# Side-chain replacements in a minibinder against dihydroneopterin aldolase

The target is dihydroneopterin aldolase from Betaproteobacteria, an enzyme of folate biosynthesis.

Target sequence: MSVRMIARGIAVEMYVGIRDFEYQTPQTVIVNVEAEAALAYRPRDIGECLDYTRMCDFVHAWKDRPHTELVETLLFDVVEFCFADARVTRVDVEILKPTVIAQADAVGVGMRVTRADYQQLRVNRSAT

Starting binder, a helical 64-residue protein: MKVESVEEARAIMASLMKQYNRGGDTRAIFDQLVELYAASAELGDEDLQRLLKNTVKHVEKALQ

Folding the sequences together gives this model.
Amino acid sequence: MSVRMIARGIAVEMYVGIRDFEYQTPQTVIVNVEAEAALAYRPRDIGECLDYTRMCDFVHAWKDRPHTELVETLLFDVVEFCFADARVTRVDVEILKPTVIAQADAVGVGMRVTRADYQQLRVNRSAT
Amino acid sequence: MKVESVEEARAIMASLMKQYNRGGDTRAIFDQLVELYAASAELGDEDLQRLLKNTVKHVEKALQ
Repeated sequence: MSVRMIARGIAVEMYVGIRDFEYQTPQTVIVNVEAEAALAYRPRDIGECLDYTRMCDFVHAWKDRPHTELVETLLFDVVEFCFADARVTRVDVEILKPTVIAQADAVGVGMRVTRADYQQLRVNRSAT
Repeated sequence: MKVESVEEARAIMASLMKQYNRGGDTRAIFDQLVELYAASAELGDEDLQRLLKNTVKHVEKALQ
């Protein structure tokens, strides 16, 4: 049995992007995340495994984050936050910037990460 | 350093972070960010002060 914590549409104004004008003005960033956990079940385990309020608070703190050039950095931070609970087996995250391109309502990047994938990501990032 | 407005402080911070993210002199950028943080305290903008504090801490880690 598995349970998913779902938080969609978490919005934050933050400094992000590689272009010069992006350093001048914060942009809306929207986070959609699902974290899947294997539960040996009890009703309380769902709330204790991944609290979507803590996820929202984590993202909202980005308003005070120093300028981040790559959205991918934010993806990895969400993945790391979710996998801090050993019960989490998979994370699906996407990060969107609305109104960046006239041809689209929003553009962005996303990741789907299993715990096995996460272990490899940690090894790769540590090899800096 | 003298900073007369929140807008001016944000512009200086933006320039310094752009330099930092593009491989600028980390020690010099850190020193200027600390100076900006101190100078901006009198402007009374809590959001700016939190952002500057976190920015100073972030760049400080790169020196260690």

The target site spans loops and helices. It offers ring surfaces at Tyr15, Tyr23 and Pro66, alongside the acidic side chains of Asp20, Asp64 and Glu69. The binder faces it with helices 1 and 3.

All structures and binding outcomes described here come from computation rather than measurement. Each round applies replacements to the parent, the best design so far, and is compared with it.

## Round 1: R10V, K18I and N54M

In the parent, binder Arg10 hydrogen-bonds to target Tyr15, binder Lys18 pairs with target Asp20 and rests against Tyr23, and binder Asn54 hydrogen-bonds to the target backbone at Asp64. With all three replaced, predicted binding is much weaker. No reliable bound structure emerges. Hydrophobic side chains cannot supply those polar bonds, a plausible cause, though no single replacement can be blamed.

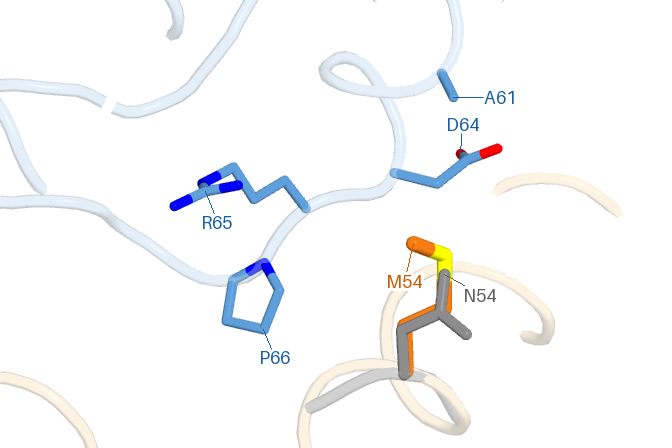
N54M overlaid on the parent's pose, with the old side chain gray, the new one orange, and target Ala61, Asp64, Arg65 and Pro66 blue. Each close-up shows one of several predicted models, with close polar atoms joined by dashes; the discussion ignores those that don't recur across predictions.

## Round 2: N54D

Binder Asn54, which bonds to the backbone of target Asp64, becomes a similarly sized acid. This is predicted to be severely damaging, and the binder's placement is uncertain. Aspartate lacks the amide's hydrogen-bond donor and would bring negative charge near Asp64, so both effects may contribute.

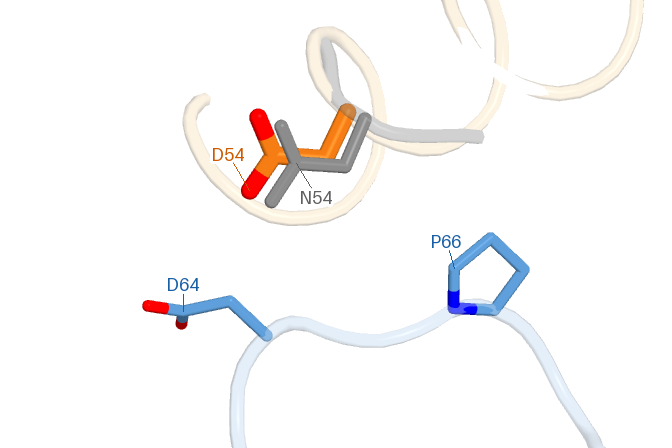
N54D beside target Asp64 and Pro66.

## Round 3: M17Y

Binder Met17, lying against target Tyr23, becomes tyrosine. Predicted binding is weaker. Without a dependable model of the complex, the cause is unclear, although the ring's shape or its hydroxyl may fit poorly here.

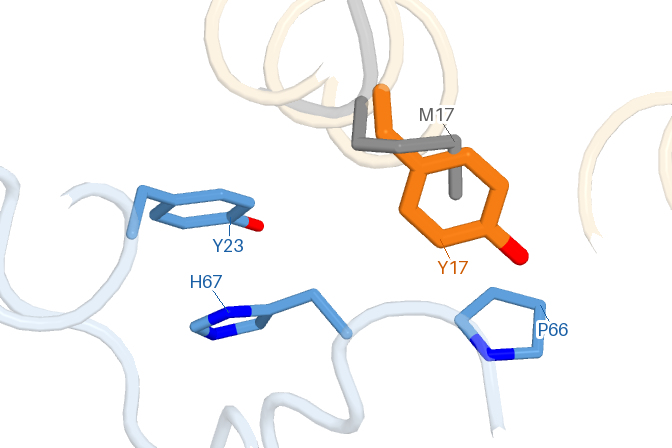
M17Y with target Tyr23, Pro66 and His67.

## Round 4: N21Y, R22E and L51F

Binder Asn21 hydrogen-bonds to target Tyr23 and touches Glu69. Binder Arg22 bonds to the target's Ile18 backbone and forms salt bridges with its Asp20 and Glu69, while binder Leu51 rests on target Tyr15 and Asp64. Replacing them together makes predicted binding far weaker. The new contacts cannot be assigned. Charge reversal beside the target's acids is a likely contributor, but it is not tested alone.

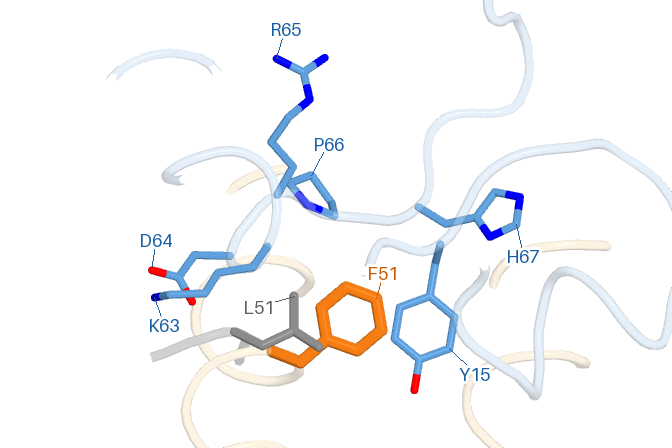
L51F near target Tyr15 and Lys63 through His67.

## Round 5: L51K

Lysine replaces binder Leu51, which sits against target Tyr15 and Asp64. The replacement is predicted to be damaging, and it yields no trustworthy complex. Any attraction to Asp64 apparently fails to make up for the loss of leucine's compact hydrophobic surface.

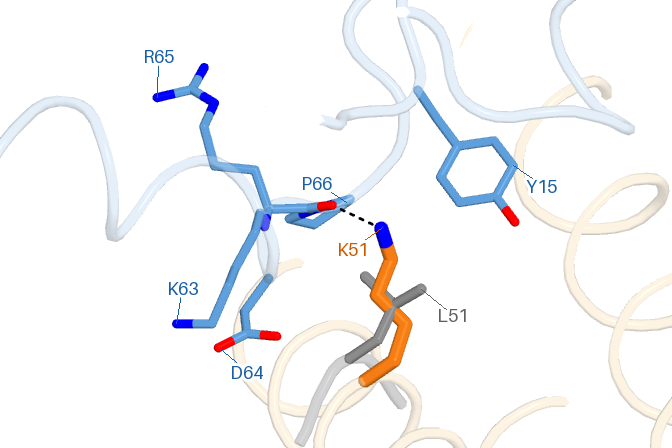
L51K near target Tyr15, Lys63 and Asp64.

## Round 6: L51N

The same binder leucine, in contact with target Tyr15 and Asp64, becomes asparagine. Predicted binding is weaker, with the bound arrangement unresolved. A polar amide is costly to remove from water and probably makes a poor substitute against the tyrosine ring.

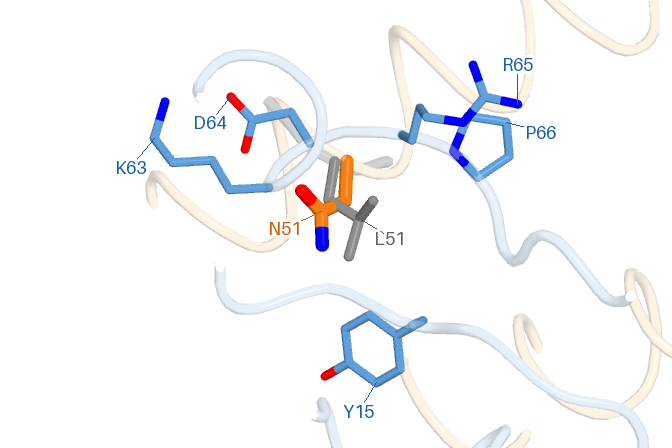
L51N with target Tyr15 and Lys63 through Pro66.

## Round 7: L51F

Phenylalanine takes the place of binder Leu51 against target Tyr15 and Asp64. The result is weaker predicted binding and no clear placement. Hydrophobicity alone seems insufficient, perhaps because a broad, rigid ring does not fit where the branched leucine does.

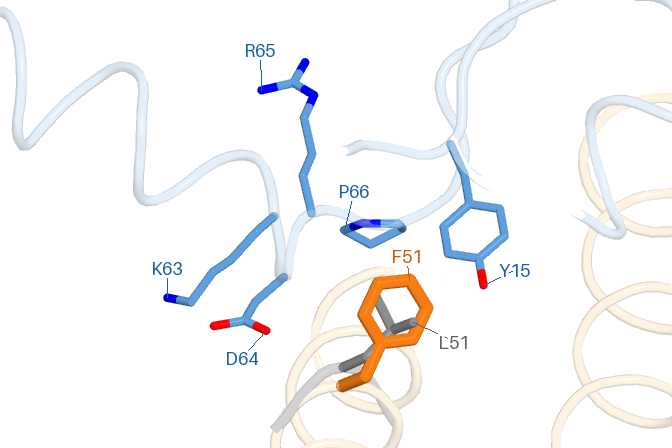
L51F beside target Tyr15, Asp64 and Pro66.

## Round 8: T55S

Binder Thr55, which only grazes target Pro66, loses a methyl group to become serine. Predicted binding is stronger, and this variant replaces the starting design as parent. Ser55 also makes only marginal contact, but neighbouring binder Asn54 now lies against Pro66. Removing the methyl may let helix 3 settle closer to the target loop.

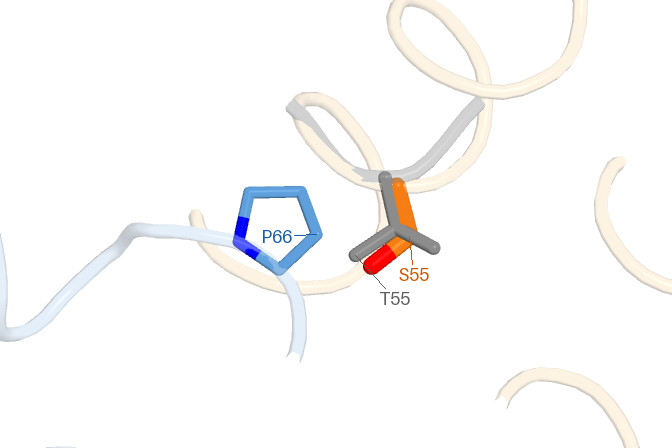
T55S beside target Pro66.

## Round 9: L51F

In the parent carrying Ser55, binder Leu51 still meets target Tyr15 and Asp64, and it is changed to phenylalanine. This is predicted to be highly damaging, leaving no credible bound structure. The smaller residue one helical turn away does not appear to make room for the ring.

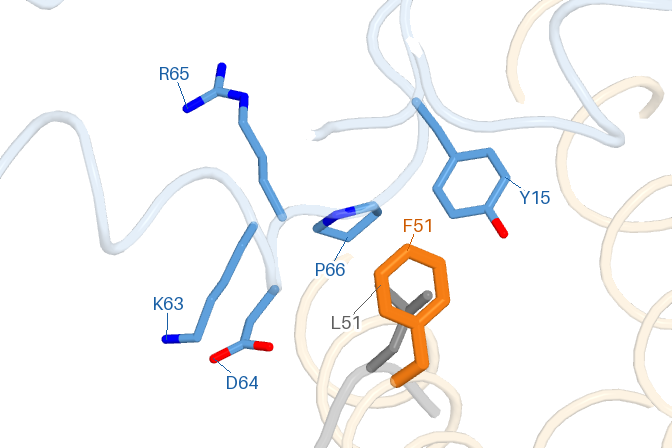
L51F among target Tyr15, Lys63, Asp64, Arg65 and Pro66.

## Round 10: Y20F, R22K and F30Y

Binder Tyr20 in helix 1 and Phe30 in helix 2 have no persistent target contact, whereas binder Arg22 engages the target's Ile18 backbone, Asp20 and Glu69. The combination is predicted to be advantageous and is carried forward.

Binder Lys22 keeps the backbone bond and the Glu69 salt bridge but loses the bridge to Asp20. Elsewhere, binder Met13 gains contact with target Tyr15. The aromatic replacements might adjust the binder's own packing, but the contacts do not reveal which change helps.

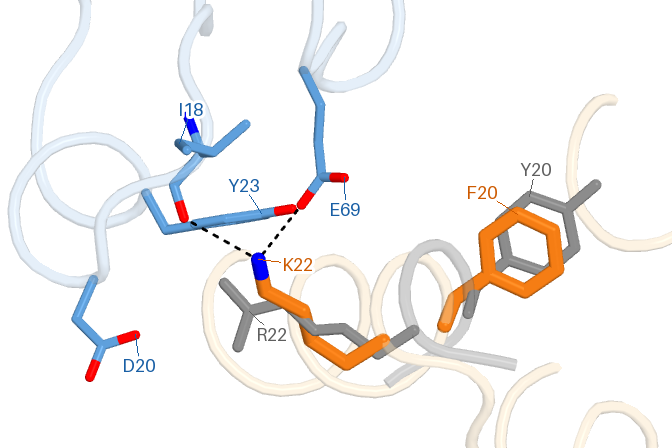
R22K and Y20F with target Ile18, Asp20, Tyr23 and Glu69.

## Round 11: K22R

Binder Lys22, bonded to the target's Ile18 backbone and Glu69, returns to arginine. Predicted binding is essentially unchanged, so the parent keeps lysine. Arginine retains those contacts and recovers the salt bridge to target Asp20, suggesting that either positive side chain suffices. The gain in round 10 therefore probably comes from Y20F, F30Y or both.

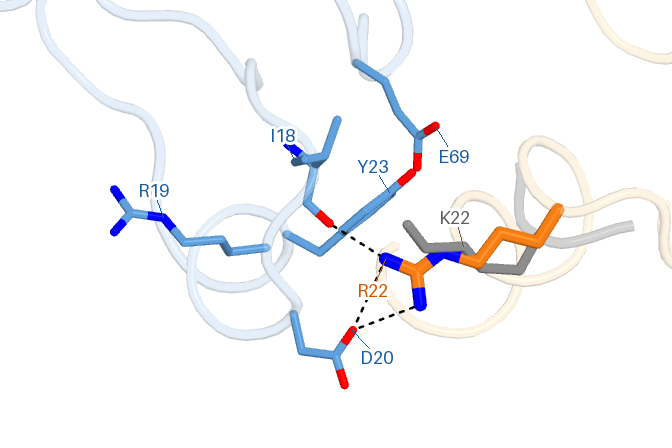
K22R with target Ile18, Arg19, Asp20, Tyr23 and Glu69.

## Round 12: R10V, K18Q and S55Y

Binder Arg10 bonds to target Tyr15, binder Lys18 meets target Asp20 and Tyr23, and binder Ser55 brushes target Pro66. After these replacements, predicted binding is much weaker and the interface is undefined. Loss of the lysine's salt bridge and crowding by the new tyrosine are both plausible causes, which this round cannot separate.

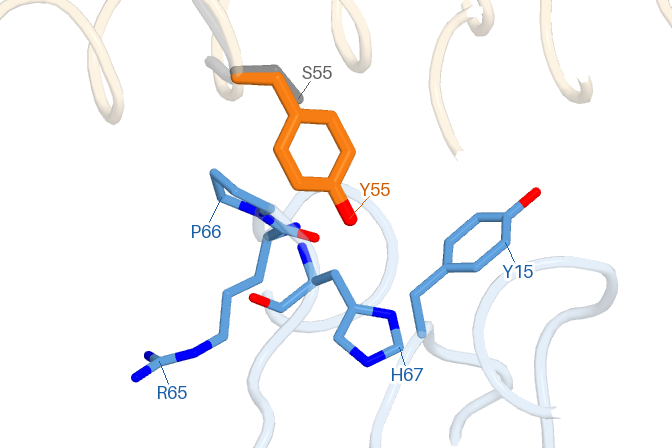
S55Y overlaid on the parent's pose, near target Tyr15, Arg65, Pro66 and His67.

## Round 13: K18R, N21H and K22R

Binder Lys18 pairs with target Asp20, binder Asn21 hydrogen-bonds to target Tyr23, and binder Lys22 engages target Glu69 and the Ile18 backbone. Together, the replacements are predicted to be damaging.

Binder Arg18 still touches Tyr23 but loses its salt bridge. Binder His21 rests against Tyr23 and Glu69, hydrogen-bonding to the target's His67 backbone instead of Tyr23. Binder Arg22 keeps the backbone bond but pairs with Asp20 instead of Glu69. This polar network seems to depend on geometry as well as charge.

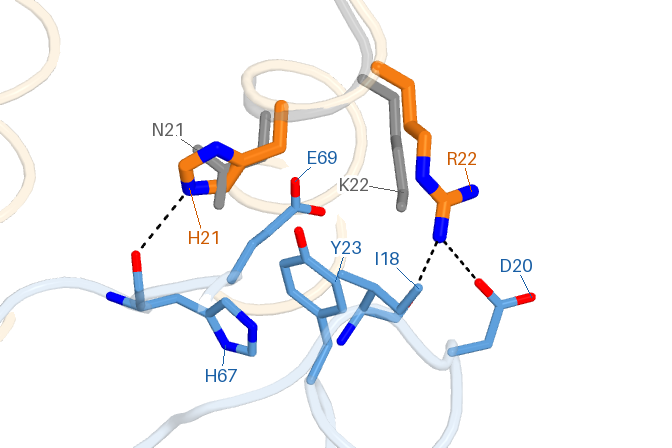
N21H and K22R with target Ile18, Asp20, Tyr23, His67 and Glu69.

## Round 14: A11S, M17W and K22R

Binder Ala11 has no lasting target contact, binder Met17 leans on target Tyr23, and binder Lys22 bonds to target Glu69 and the Ile18 backbone. With these replaced, predicted binding is stronger, and all three changes enter the parent.

Binder Trp17 spreads across target Tyr15, Tyr23, Pro66 and His67. Binder Arg22 adds the salt bridge to target Asp20, while binder Ser11 stays out of the interface. The contacts of binder Met13 with Tyr15 and binder Asn54 with Pro66 disappear. Tryptophan's broad ring system is the likeliest source of the gain, since K22R alone makes little difference, but M17W is not isolated.

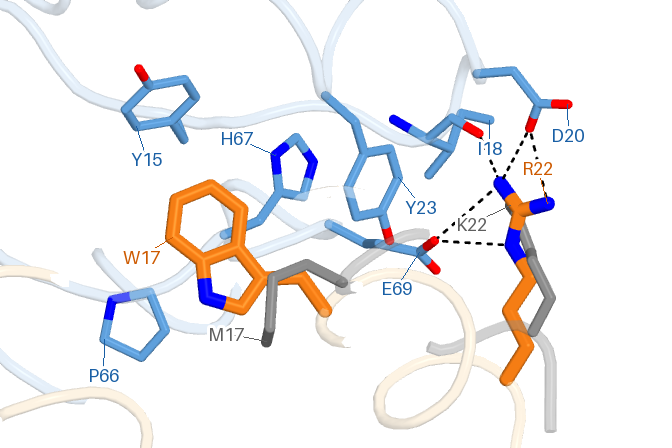
M17W and K22R with target Tyr15, Ile18, Asp20, Tyr23, Pro66, His67 and Glu69.

## Round 15: A14V, R50Y and L51F

Binder Ala14 touches target Tyr23. Binder Arg50 forms a salt bridge with target Asp64, close to the target's like-charged Lys63, and binder Leu51 meets target Tyr15 and Asp64. Predicted binding is far weaker for this variant, with no reliable placement. L51F is already unfavorable alone in earlier parents, and the lost salt bridge and bulkier valine may add to the cost.

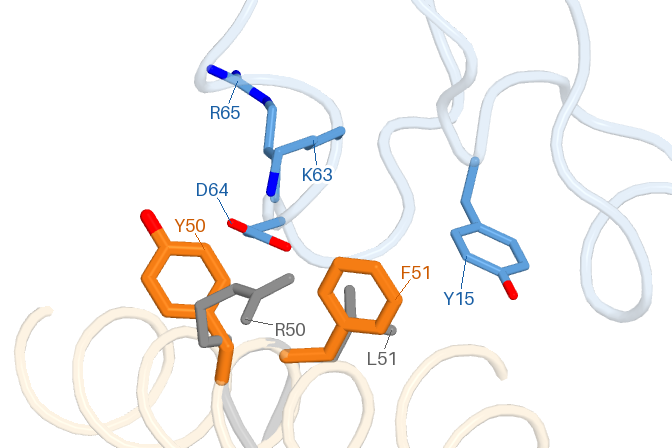
L51F and R50Y overlaid on the parent's pose, with target Tyr15, Lys63, Asp64 and Arg65.

## Round 16: R10A

Binder Arg10, which hydrogen-bonds to target Tyr15, is shortened to alanine. The replacement is predicted to be tolerated, with no clear gain, so the parent keeps arginine. Alanine makes no consistent target contact, implying that the bond contributes little. The losses in rounds 1 and 12 may thus owe more to the other positions, although R10V is not tested alone.

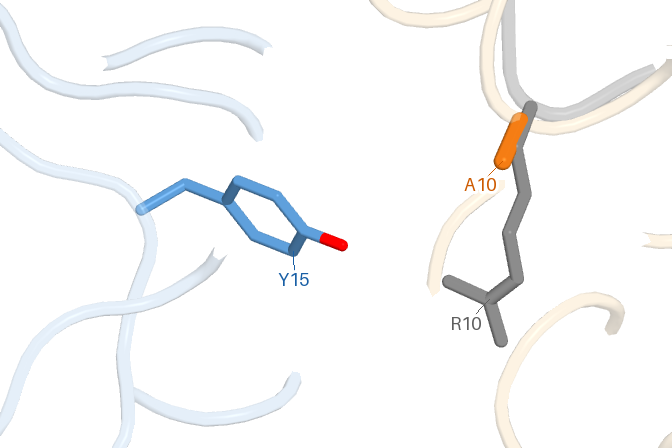
R10A beside target Tyr15.

## Round 17: A14P, R50Y and S55T

Binder Ala14 lies against target Tyr23, binder Arg50 pairs with target Asp64, and binder Ser55 skims target Pro66. This set is predicted to be severely damaging, and its contacts cannot be established. Each change could contribute: proline tends to disrupt helices, tyrosine cannot form the salt bridge, and threonine reverses the favorable replacement of round 8.

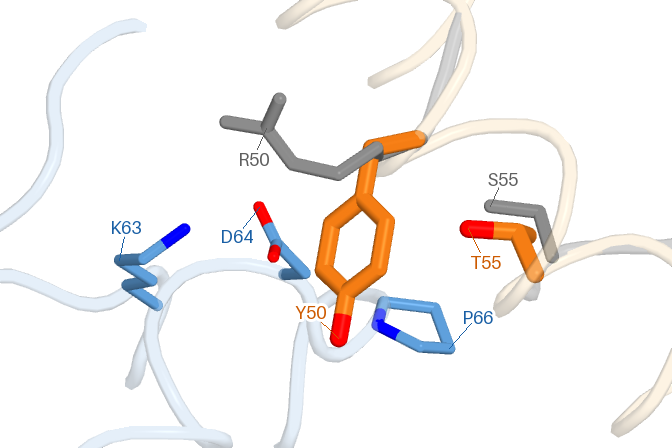
R50Y and S55T overlaid on the parent's pose, with target Lys63, Asp64 and Pro66.

## Round 18: K18E

Glutamate replaces binder Lys18, which pairs with target Asp20 and lies along target Tyr23. Predicted binding becomes much weaker, with no well-defined complex. Reversing the charge probably turns attraction to Asp20 into repulsion, consistent with the losses in the other variants that give up this lysine's salt bridge.

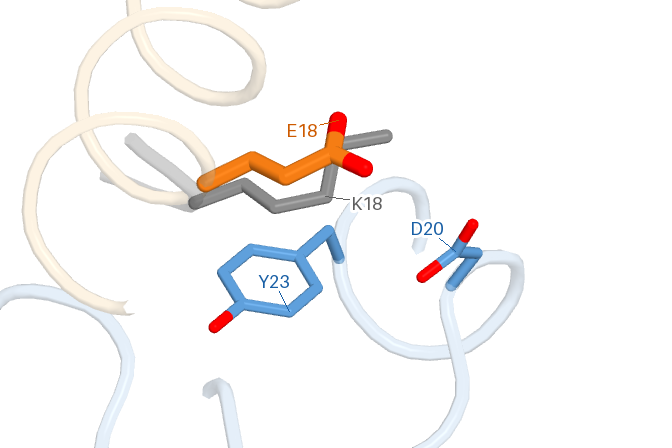
K18E overlaid on the parent's pose, beside target Asp20 and Tyr23.

## Final design: A11S, M17W, Y20F, F30Y and T55S

The best design is the variant from round 14. Its predicted binding is much stronger than that of the starting binder, and its interface is modelled with confidence.

Final sequence: MKVESVEEARSIMASLWKQFNRGGDTRAIYDQLVELYAASAELGDEDLQRLLKNSVKHVEKALQ

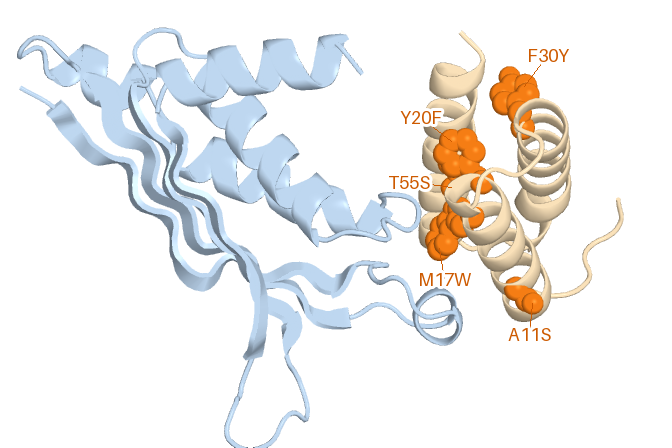
The final complex, with the target pale blue, the binder pale orange and side chains that differ from the start as orange spheres.

## What the target wants from a binder

On binder helix 1, the predictions favor positive charge facing target Asp20 and Glu69: lysine at position 18, and arginine or lysine at 22. The best design also places Trp17 across the target's ring surfaces, flanked by the binder's small Ala14 and its Asn21, which hydrogen-bonds to target Tyr23 and the His67 backbone. Support for these three residues comes from combined replacements. The hydrogen bond from binder Arg10 appears dispensable.

On helix 3, the predictions favor leucine at 51, a neutral asparagine at 54 for the target's Asp64 backbone, and a small serine at 55. Binder Arg50 pairs with target Asp64 but is never changed alone, and binder His58 rests on target Pro66 but is untested. Away from the contacts, binder Phe20 and Tyr30 are favored as a pair.

The predictions argue against acids at binder positions 18 and 54, tyrosine at 17, and lysine, asparagine or phenylalanine at 51. Less directly, they also disfavor an acid at 22, proline at 14 and bulk at 55.